# Editing a minibinder against a phosphopantetheine attachment site domain

The binder covered a helical face and neighbouring loops of a phosphopantetheine attachment site domain from Gammaproteobacteria, a surface mixing hydrophobic, polar and acidic side chains.

Target: MLDAQQVKNEVLDNIIQEVATILSEKSQPITQLESATAFSELSLTSLDLAELISNLEARYEVDPFEELVAITSVVTIDDLAAAYTLGLSGQSEETHDALSEELKAIKNQTR

Starting binder, 66 residues: SMLSKKSPETQREILEILNEVAERRGLPPYEDPSEEEVLEALEEIGEQPWEGNIEYVYKLVRKLRQ

Predicted starting complex, target first:
């Protein structure tokens, strides 16, 4: 059974890989992508980001933005990873308190 | 077409999203958009930066891929 941090790290790596792929396809210079990188710092359109999120939904078979997380609250790569980590915990019949506390901390930082 | 292969509920959801965007843009609602019209709308909306329309673009992409 994966713990919440292992799940988040795997999701984060996958997101960084997908973002790098999109930037490469757009012939954009590859900058260093970190969890704290804001999507606004990348020359991505709304369609690019929607395609990224759609690919993540297909990969994980969960849509965290339907009821759990407001998509407009996603600013950084870390925010996106946290959303999917929460969505993945929701597929189990139990929610871990650690995931809820992590998301609350992220939400408070963005106020 | 890809749109006609969707369930009636999914087709209604796509139309609802398009009409929300049309309303915010001050445009008349779509009544029976073709697949081509839906894809053109998605492309036009989706060329905007992350802010503004990501909620609608994301929902459209997701429904079209169902």

All structures and binding effects here are model predictions, and experiments might show otherwise. Each step edited the parent, the best design up to that point. Edited positions are the binder's, and the residues they touched are the target's.

## Step 1: E51Y

Glu51, in the loop between the binder's second and third helices, had no steady contact. The variant was predicted to associate about as readily as the parent and was set aside. Tyrosine rested against the target's Ser40, apparently adding little.

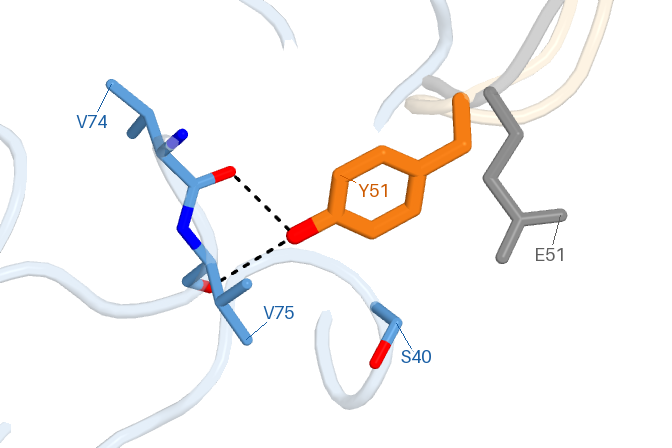
E51Y near target Ser40, Val74 and Val75, with the old side chain gray, the new one orange and target residues blue. Dashes in these pictures mark polar contacts in a single prediction; some don't hold up in repeat predictions, and the text doesn't count them.

## Step 2: L42A/E55R/R65F

Leu42, in helix 2, lay against Leu47. In helix 3, Glu55 grazed Ile71, while Arg65 paired with the target's Glu51 and hydrogen-bonded to Ser54. Relative to the parent, these edits made a poorer predicted binder. No reliable pose emerged; losing the salt bridge was one possible cause.

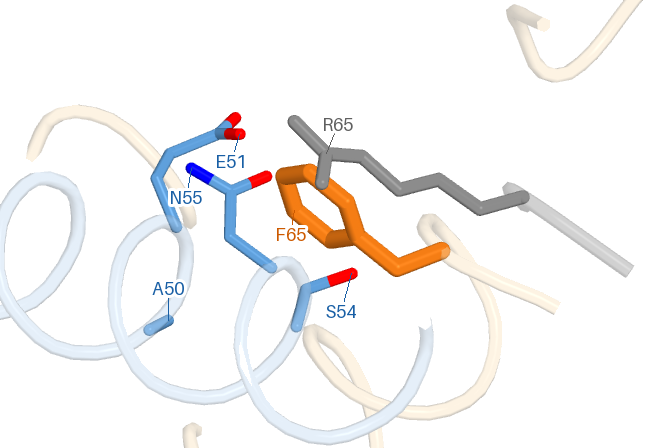
R65F overlaid on the parent's pose, near target Glu51, Ser54 and Asn55.

## Step 3: G46Q/P49Q

Gly46, ending helix 2, hydrogen-bonded through its backbone to Thr45, Ser46 and Leu47; the loop's Pro49 backbone also bonded to Ser46. Modelling suggested poorer binding, with uncertain placement. Glycine and proline both shape backbone turns, so either replacement might have disturbed these bonds.

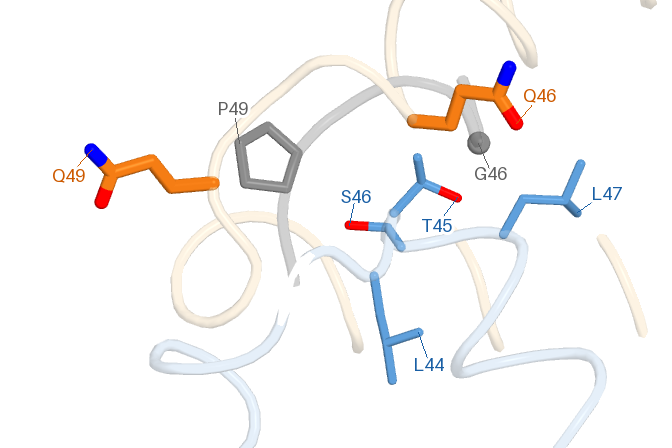
G46Q/P49Q near target Thr45, Ser46 and Leu47.

## Step 4: Y58L

Tyr58, in helix 3, contacted Ile53, Phe65 and Ile71 and hydrogen-bonded to Asp63. The variant was expected to associate as readily as the parent, which stayed. Leucine settled against Ala50 and Ile53, and the binder's Trp50 reached Ile71, perhaps offsetting the lost ring contacts.

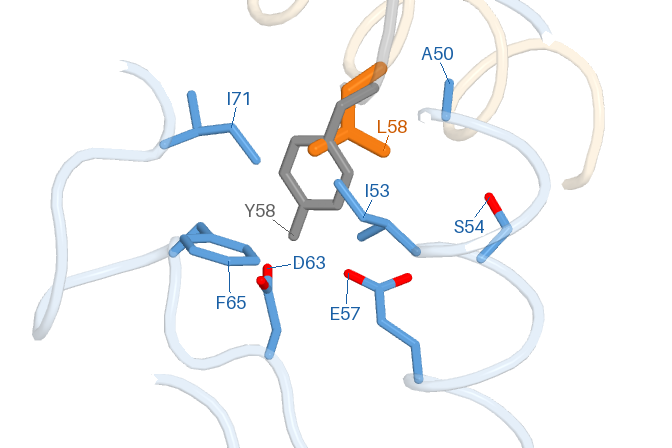
Y58L near target Ala50, Ile53, Asp63 and Ile71.

## Step 5: L42I/E55Q/R62N

Leu42 touched Leu47, Glu55 brushed Ile71, and Arg62 in helix 3 formed salt bridges with Glu57 and Asp63. The edits made a poorer predicted binder, without a dependable pose. Short, neutral asparagine cannot form salt bridges, though its effect was not isolated.

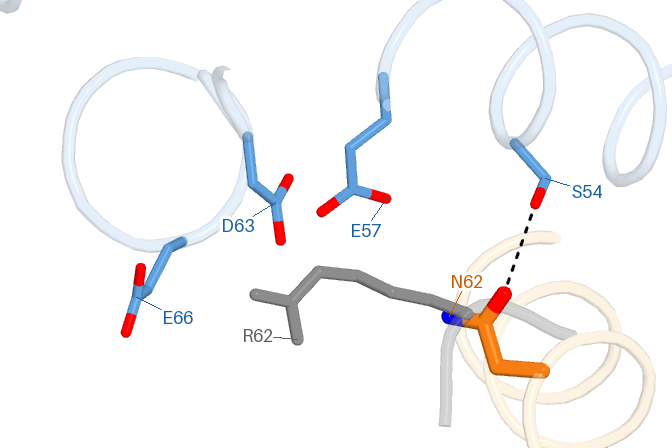
R62N near target Glu57 and Asp63.

## Step 6: W50P

The loop's Trp50 lay against Leu49 and Val74 and hydrogen-bonded to the Val74 backbone. Modelling suggested far poorer binding, and placement became uncertain. In this parent, the loop may have depended on the large ring as an anchor.

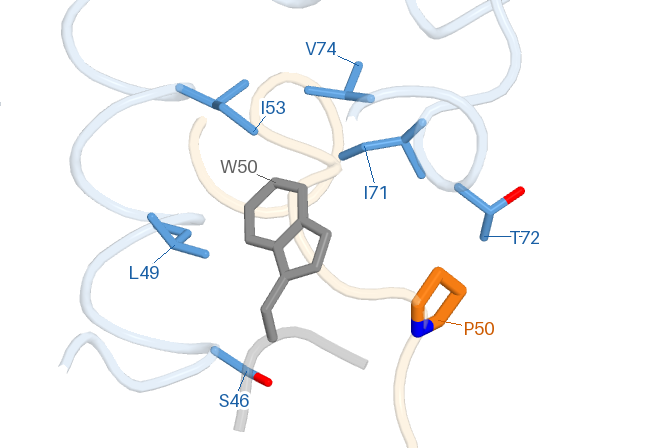
W50P overlaid on the parent's pose, near target Leu49 and Val74.

## Step 7: E47Q/V61L

Glu47, ending helix 2, skimmed Thr45, and Val61 in helix 3 rested on Ala50. Predicted association was about unchanged, so neither edit was kept. Both new side chains made only glancing contacts, and the binder's Leu42 left Leu47. The extra bulk at 61 apparently found nothing useful to fill.

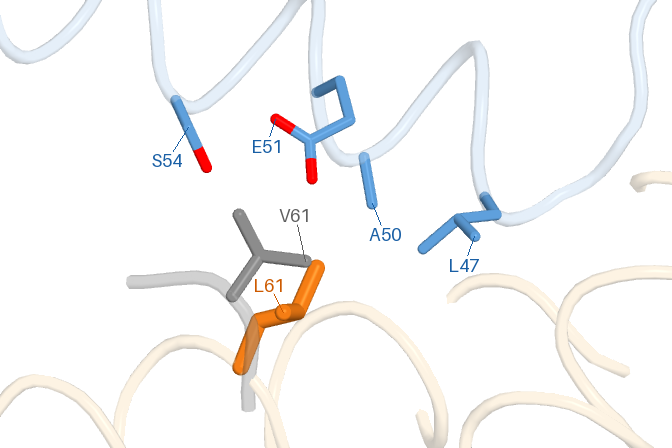
V61L near target Leu47, Ala50 and Glu51.

## Step 8: L42M/E51M/R62I

Leu42 touched Leu47, Glu51 had no steady partner, and Arg62 paired with Glu57 and Asp63. Relative to the parent, this was a poorer predicted binder, with no trustworthy pose. A hydrophobic isoleucine facing acidic residues was a plausible cause, but not a proven one.

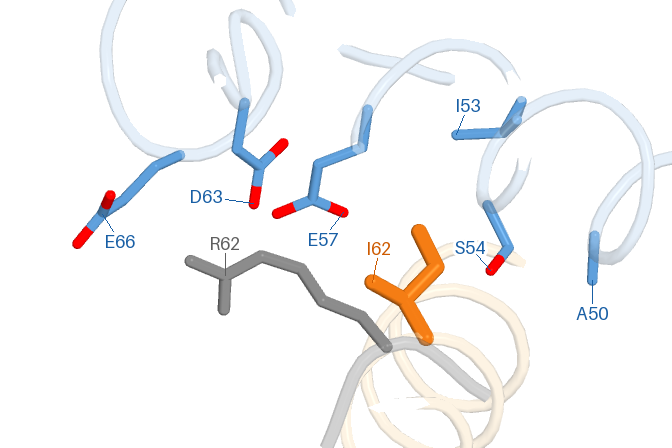
R62I near target Glu57 and Asp63.

## Step 9: Q48E

The loop's Gln48 hydrogen-bonded to Ser46 through its backbone. Modelling suggested unchanged binding, and the parent stayed. Glutamate retained those bonds, probably because they did not involve the binder's side chain.

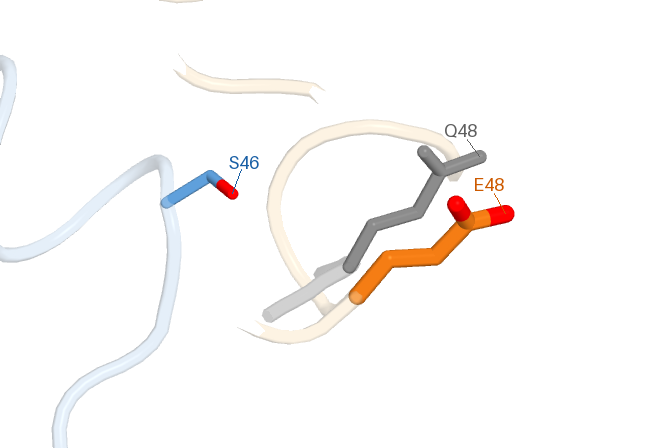
Q48E beside target Ser46.

## Step 10: G46E/R62A

Gly46 held Thr45, Ser46 and Leu47 by backbone bonds, and Arg62 bridged Glu57 and Asp63. The variant was predicted to associate less readily and could not be placed reliably. Either crowding at 46 or lost charge at 62 could have been responsible.

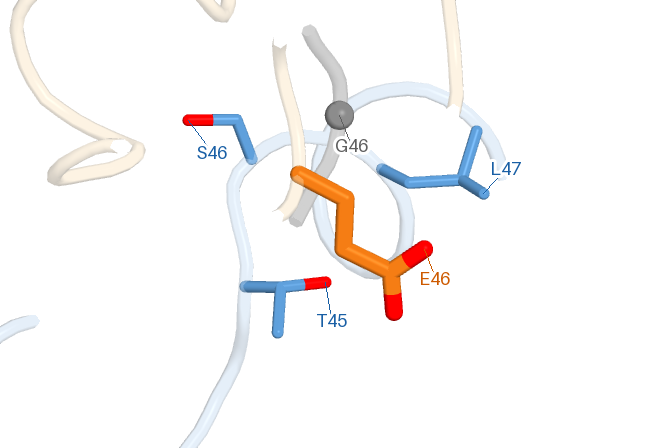
G46E overlaid on the parent's pose, near target Thr45, Ser46 and Leu47.

## Step 11: G46K/Y58F

Gly46 bonded to the stretch from Thr45 to Leu47, while Tyr58 met Ile53, Phe65, Ile71 and Asp63. The pair made a poorer predicted binder, with no settled pose. Because step 4 had tolerated losing the tyrosine hydroxyl, lysine at 46 was the likelier cause.

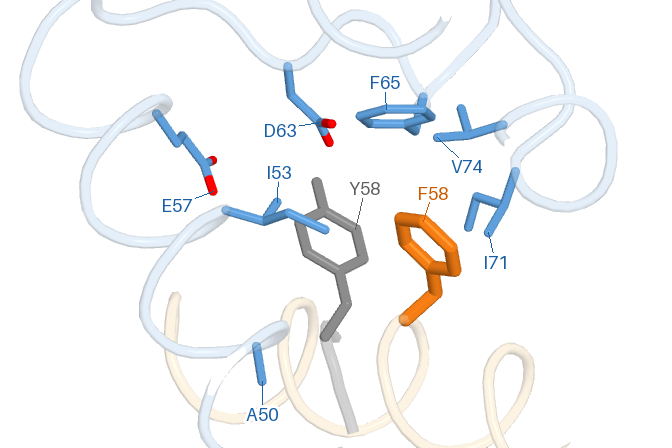
Y58F near target Ile53, Asp63, Phe65 and Ile71.

## Step 12: A22R/E47N/W50P

Ala22, in helix 1, had no steady contact, Glu47 grazed Thr45, and Trp50 engaged Leu49 and Val74. Modelling suggested far better binding, and this became the parent. Proline nestled against Thr45 and Leu49, Asn47 only brushed Thr45, Arg22 had no steady partner, and the binder's Leu42 left Leu47. W50P alone had fared badly, so its companions mattered, perhaps through loop shape or removal of a negative charge. The contacts did not explain the reversal.

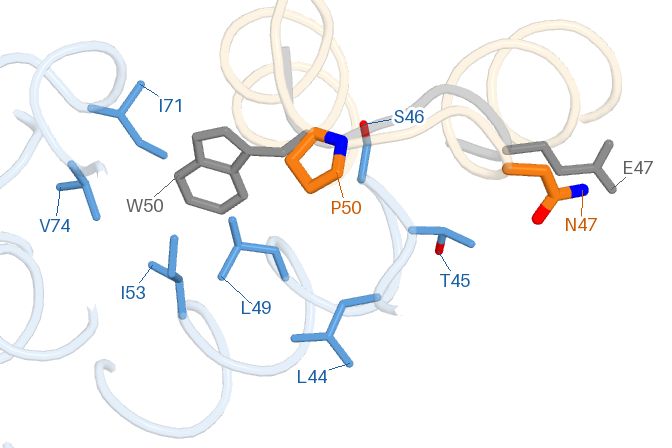
W50P and E47N near target Leu44, Thr45 and Leu49.

## Step 13: Y58L

Tyr58 still touched Ile53, Phe65 and Ile71 and bonded to Asp63. The variant was predicted to associate more readily and was carried forward. Leucine again met Ala50 and Ile53, while the binder's Glu55 left Thr72. Its compact side chain may have suited this hydrophobic patch better once the loop had changed, since step 4 had been neutral.

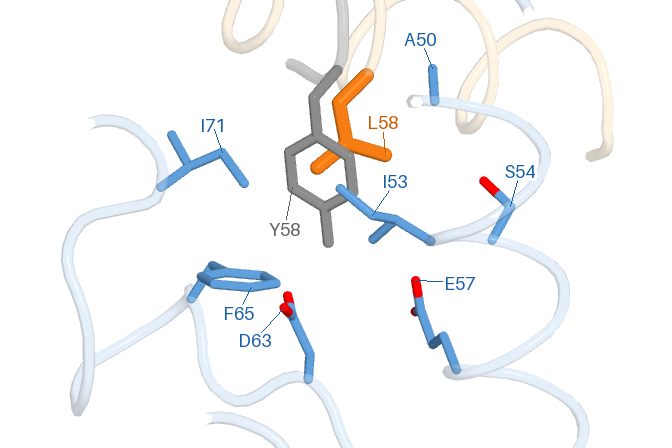
Y58L near target Ala50, Ile53 and Ile71.

## Step 14: P50S/N53H/V57H

Pro50 lay against Leu44, Thr45 and Leu49, Asn53 in the loop hydrogen-bonded to Ser46, and Val57 in helix 3 rested on Ser46. These edits made a far poorer predicted binder, lacking a credible pose. Serine may have loosened the loop, or the histidines may have crowded Ser46.

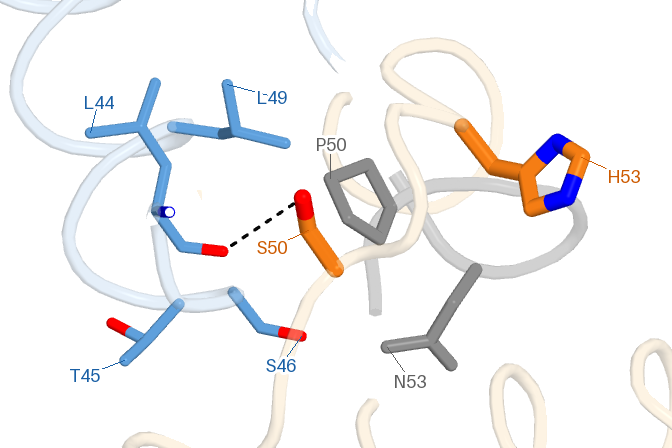
P50S and N53H near target Thr45, Ser46 and Leu49.

## Step 15: E51Y

Glu51 still had no steady partner. Modelling suggested poorer binding. Tyrosine found no lasting contact either, so the interface did not explain the decline.

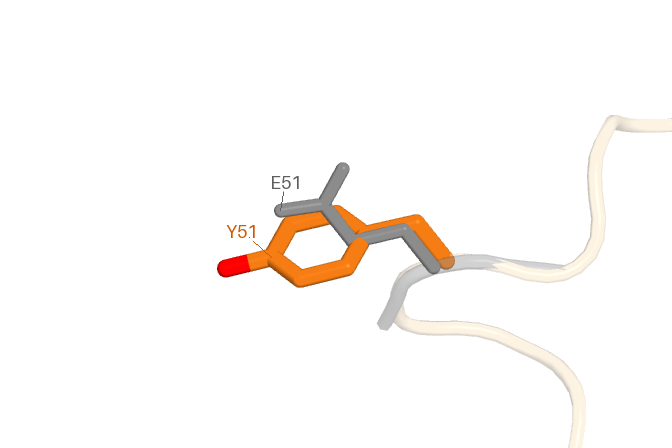
E51Y, with no target residue close enough to be drawn.

## Step 16: G46W/P49F

The Gly46 backbone bonded to Thr45, Ser46 and Leu47, and that of Pro49 to Ser46. The variant was predicted to associate far less readily, and its placement was unreliable. Aromatic rings probably could not fit where the backbones approached so closely.

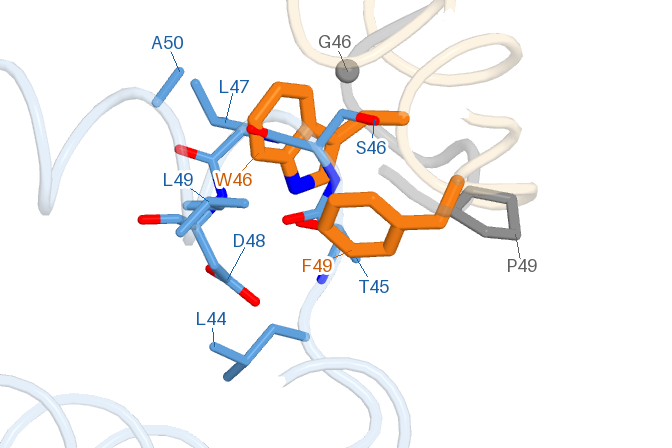
G46W/P49F overlaid on the parent's pose, near target Thr45, Ser46 and Leu47.

## Step 17: E51Y/G52E

Neither loop residue, Glu51 or Gly52, touched the target steadily. Relative to the parent, the pair made a better predicted binder and was kept. Tyr51 lay against Leu49 and hydrogen-bonded to the Val74 backbone, much as Trp50 once had. Glu52 only grazed Ser46, whose bonds shifted toward the binder's Ile45, while the binder's Ile54 gained contact with that serine. Comparison with step 15 suggested that replacing the flexible glycine helped aim the tyrosine, although G52E was never tried alone.

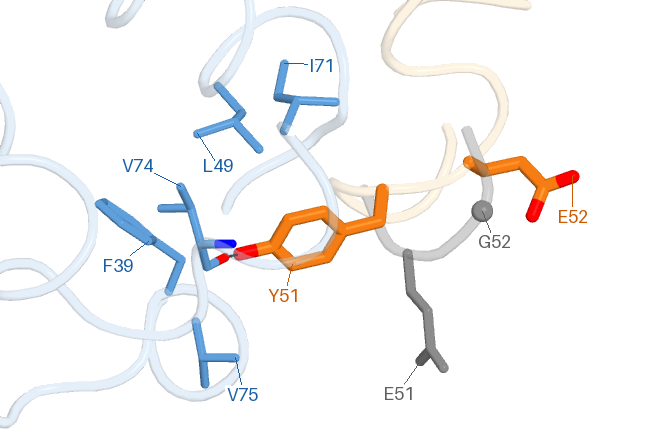
E51Y/G52E near target Phe39, Leu49 and Val74.

## Step 18: Q48M

Gln48 shared a backbone hydrogen bond with Ser46. Modelling suggested poorer binding, so the parent stayed. Methionine kept that bond, but Ser46 moved toward the binder's Pro49 and Pro50 and away from Ile45 and Ile54. This partial undoing of the step 17 arrangement may have caused the decline.

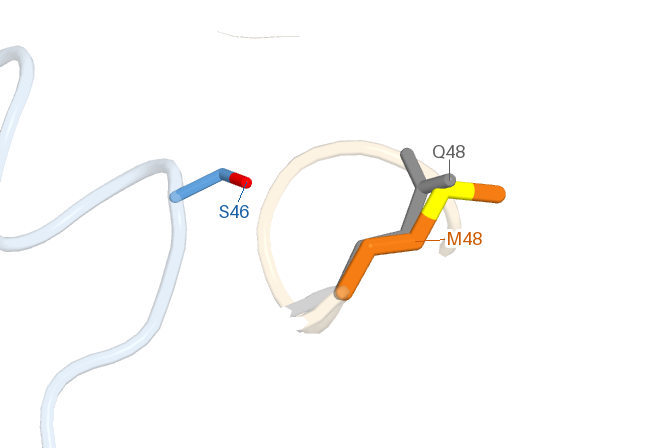
Q48M beside target Ser46.

## The resulting design

The best design came from step 17 and carried A22R/E47N/W50P/E51Y/G52E/Y58L. It was predicted to bind far better than the start, with a confidently modelled interface.

Final binder: SMLSKKSPETQREILEILNEVRERRGLPPYEDPSEEEVLEALEEIGNQPPYENIEYVLKLVRKLRQ

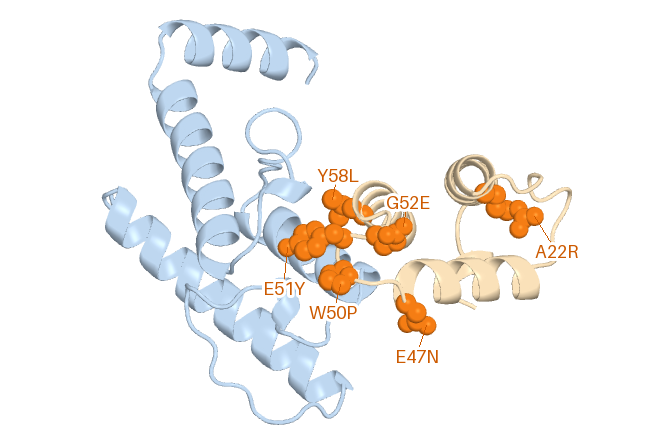
The final complex, with the target pale blue, the binder pale orange and changed side chains as orange spheres.

## What this target wants

The predictions favored a close backbone fit from binder Ile45, Gly46 and Gln48 to the target's Thr45, Ser46 and Leu47. Every variant replacing Gly46 fared worse, though each carried another edit, so a side chain there is best avoided.

They also favored hydrophobic cover of the target's Leu49, Ala50, Ile53 and Ile71, supplied by binder Pro50, Tyr51, Ile54, Val57 and a compact Leu58. A ring able to hydrogen-bond to the target's Val74 backbone fitted at position 50 or 51. Loop edits depended on context: Pro50 was favored alongside Arg22 and Asn47, and Tyr51 alongside Glu52, but neither when introduced alone.

At the polar edge, the models favored keeping binder Arg62 opposite the target's Glu57 and Asp63, and Arg65 near Ser54 and Asn55. Neutral replacements there appeared only in poorer variants, always with other edits. Methionine at 48 and bulky residues crowding the target's Ser46 also looked worth avoiding.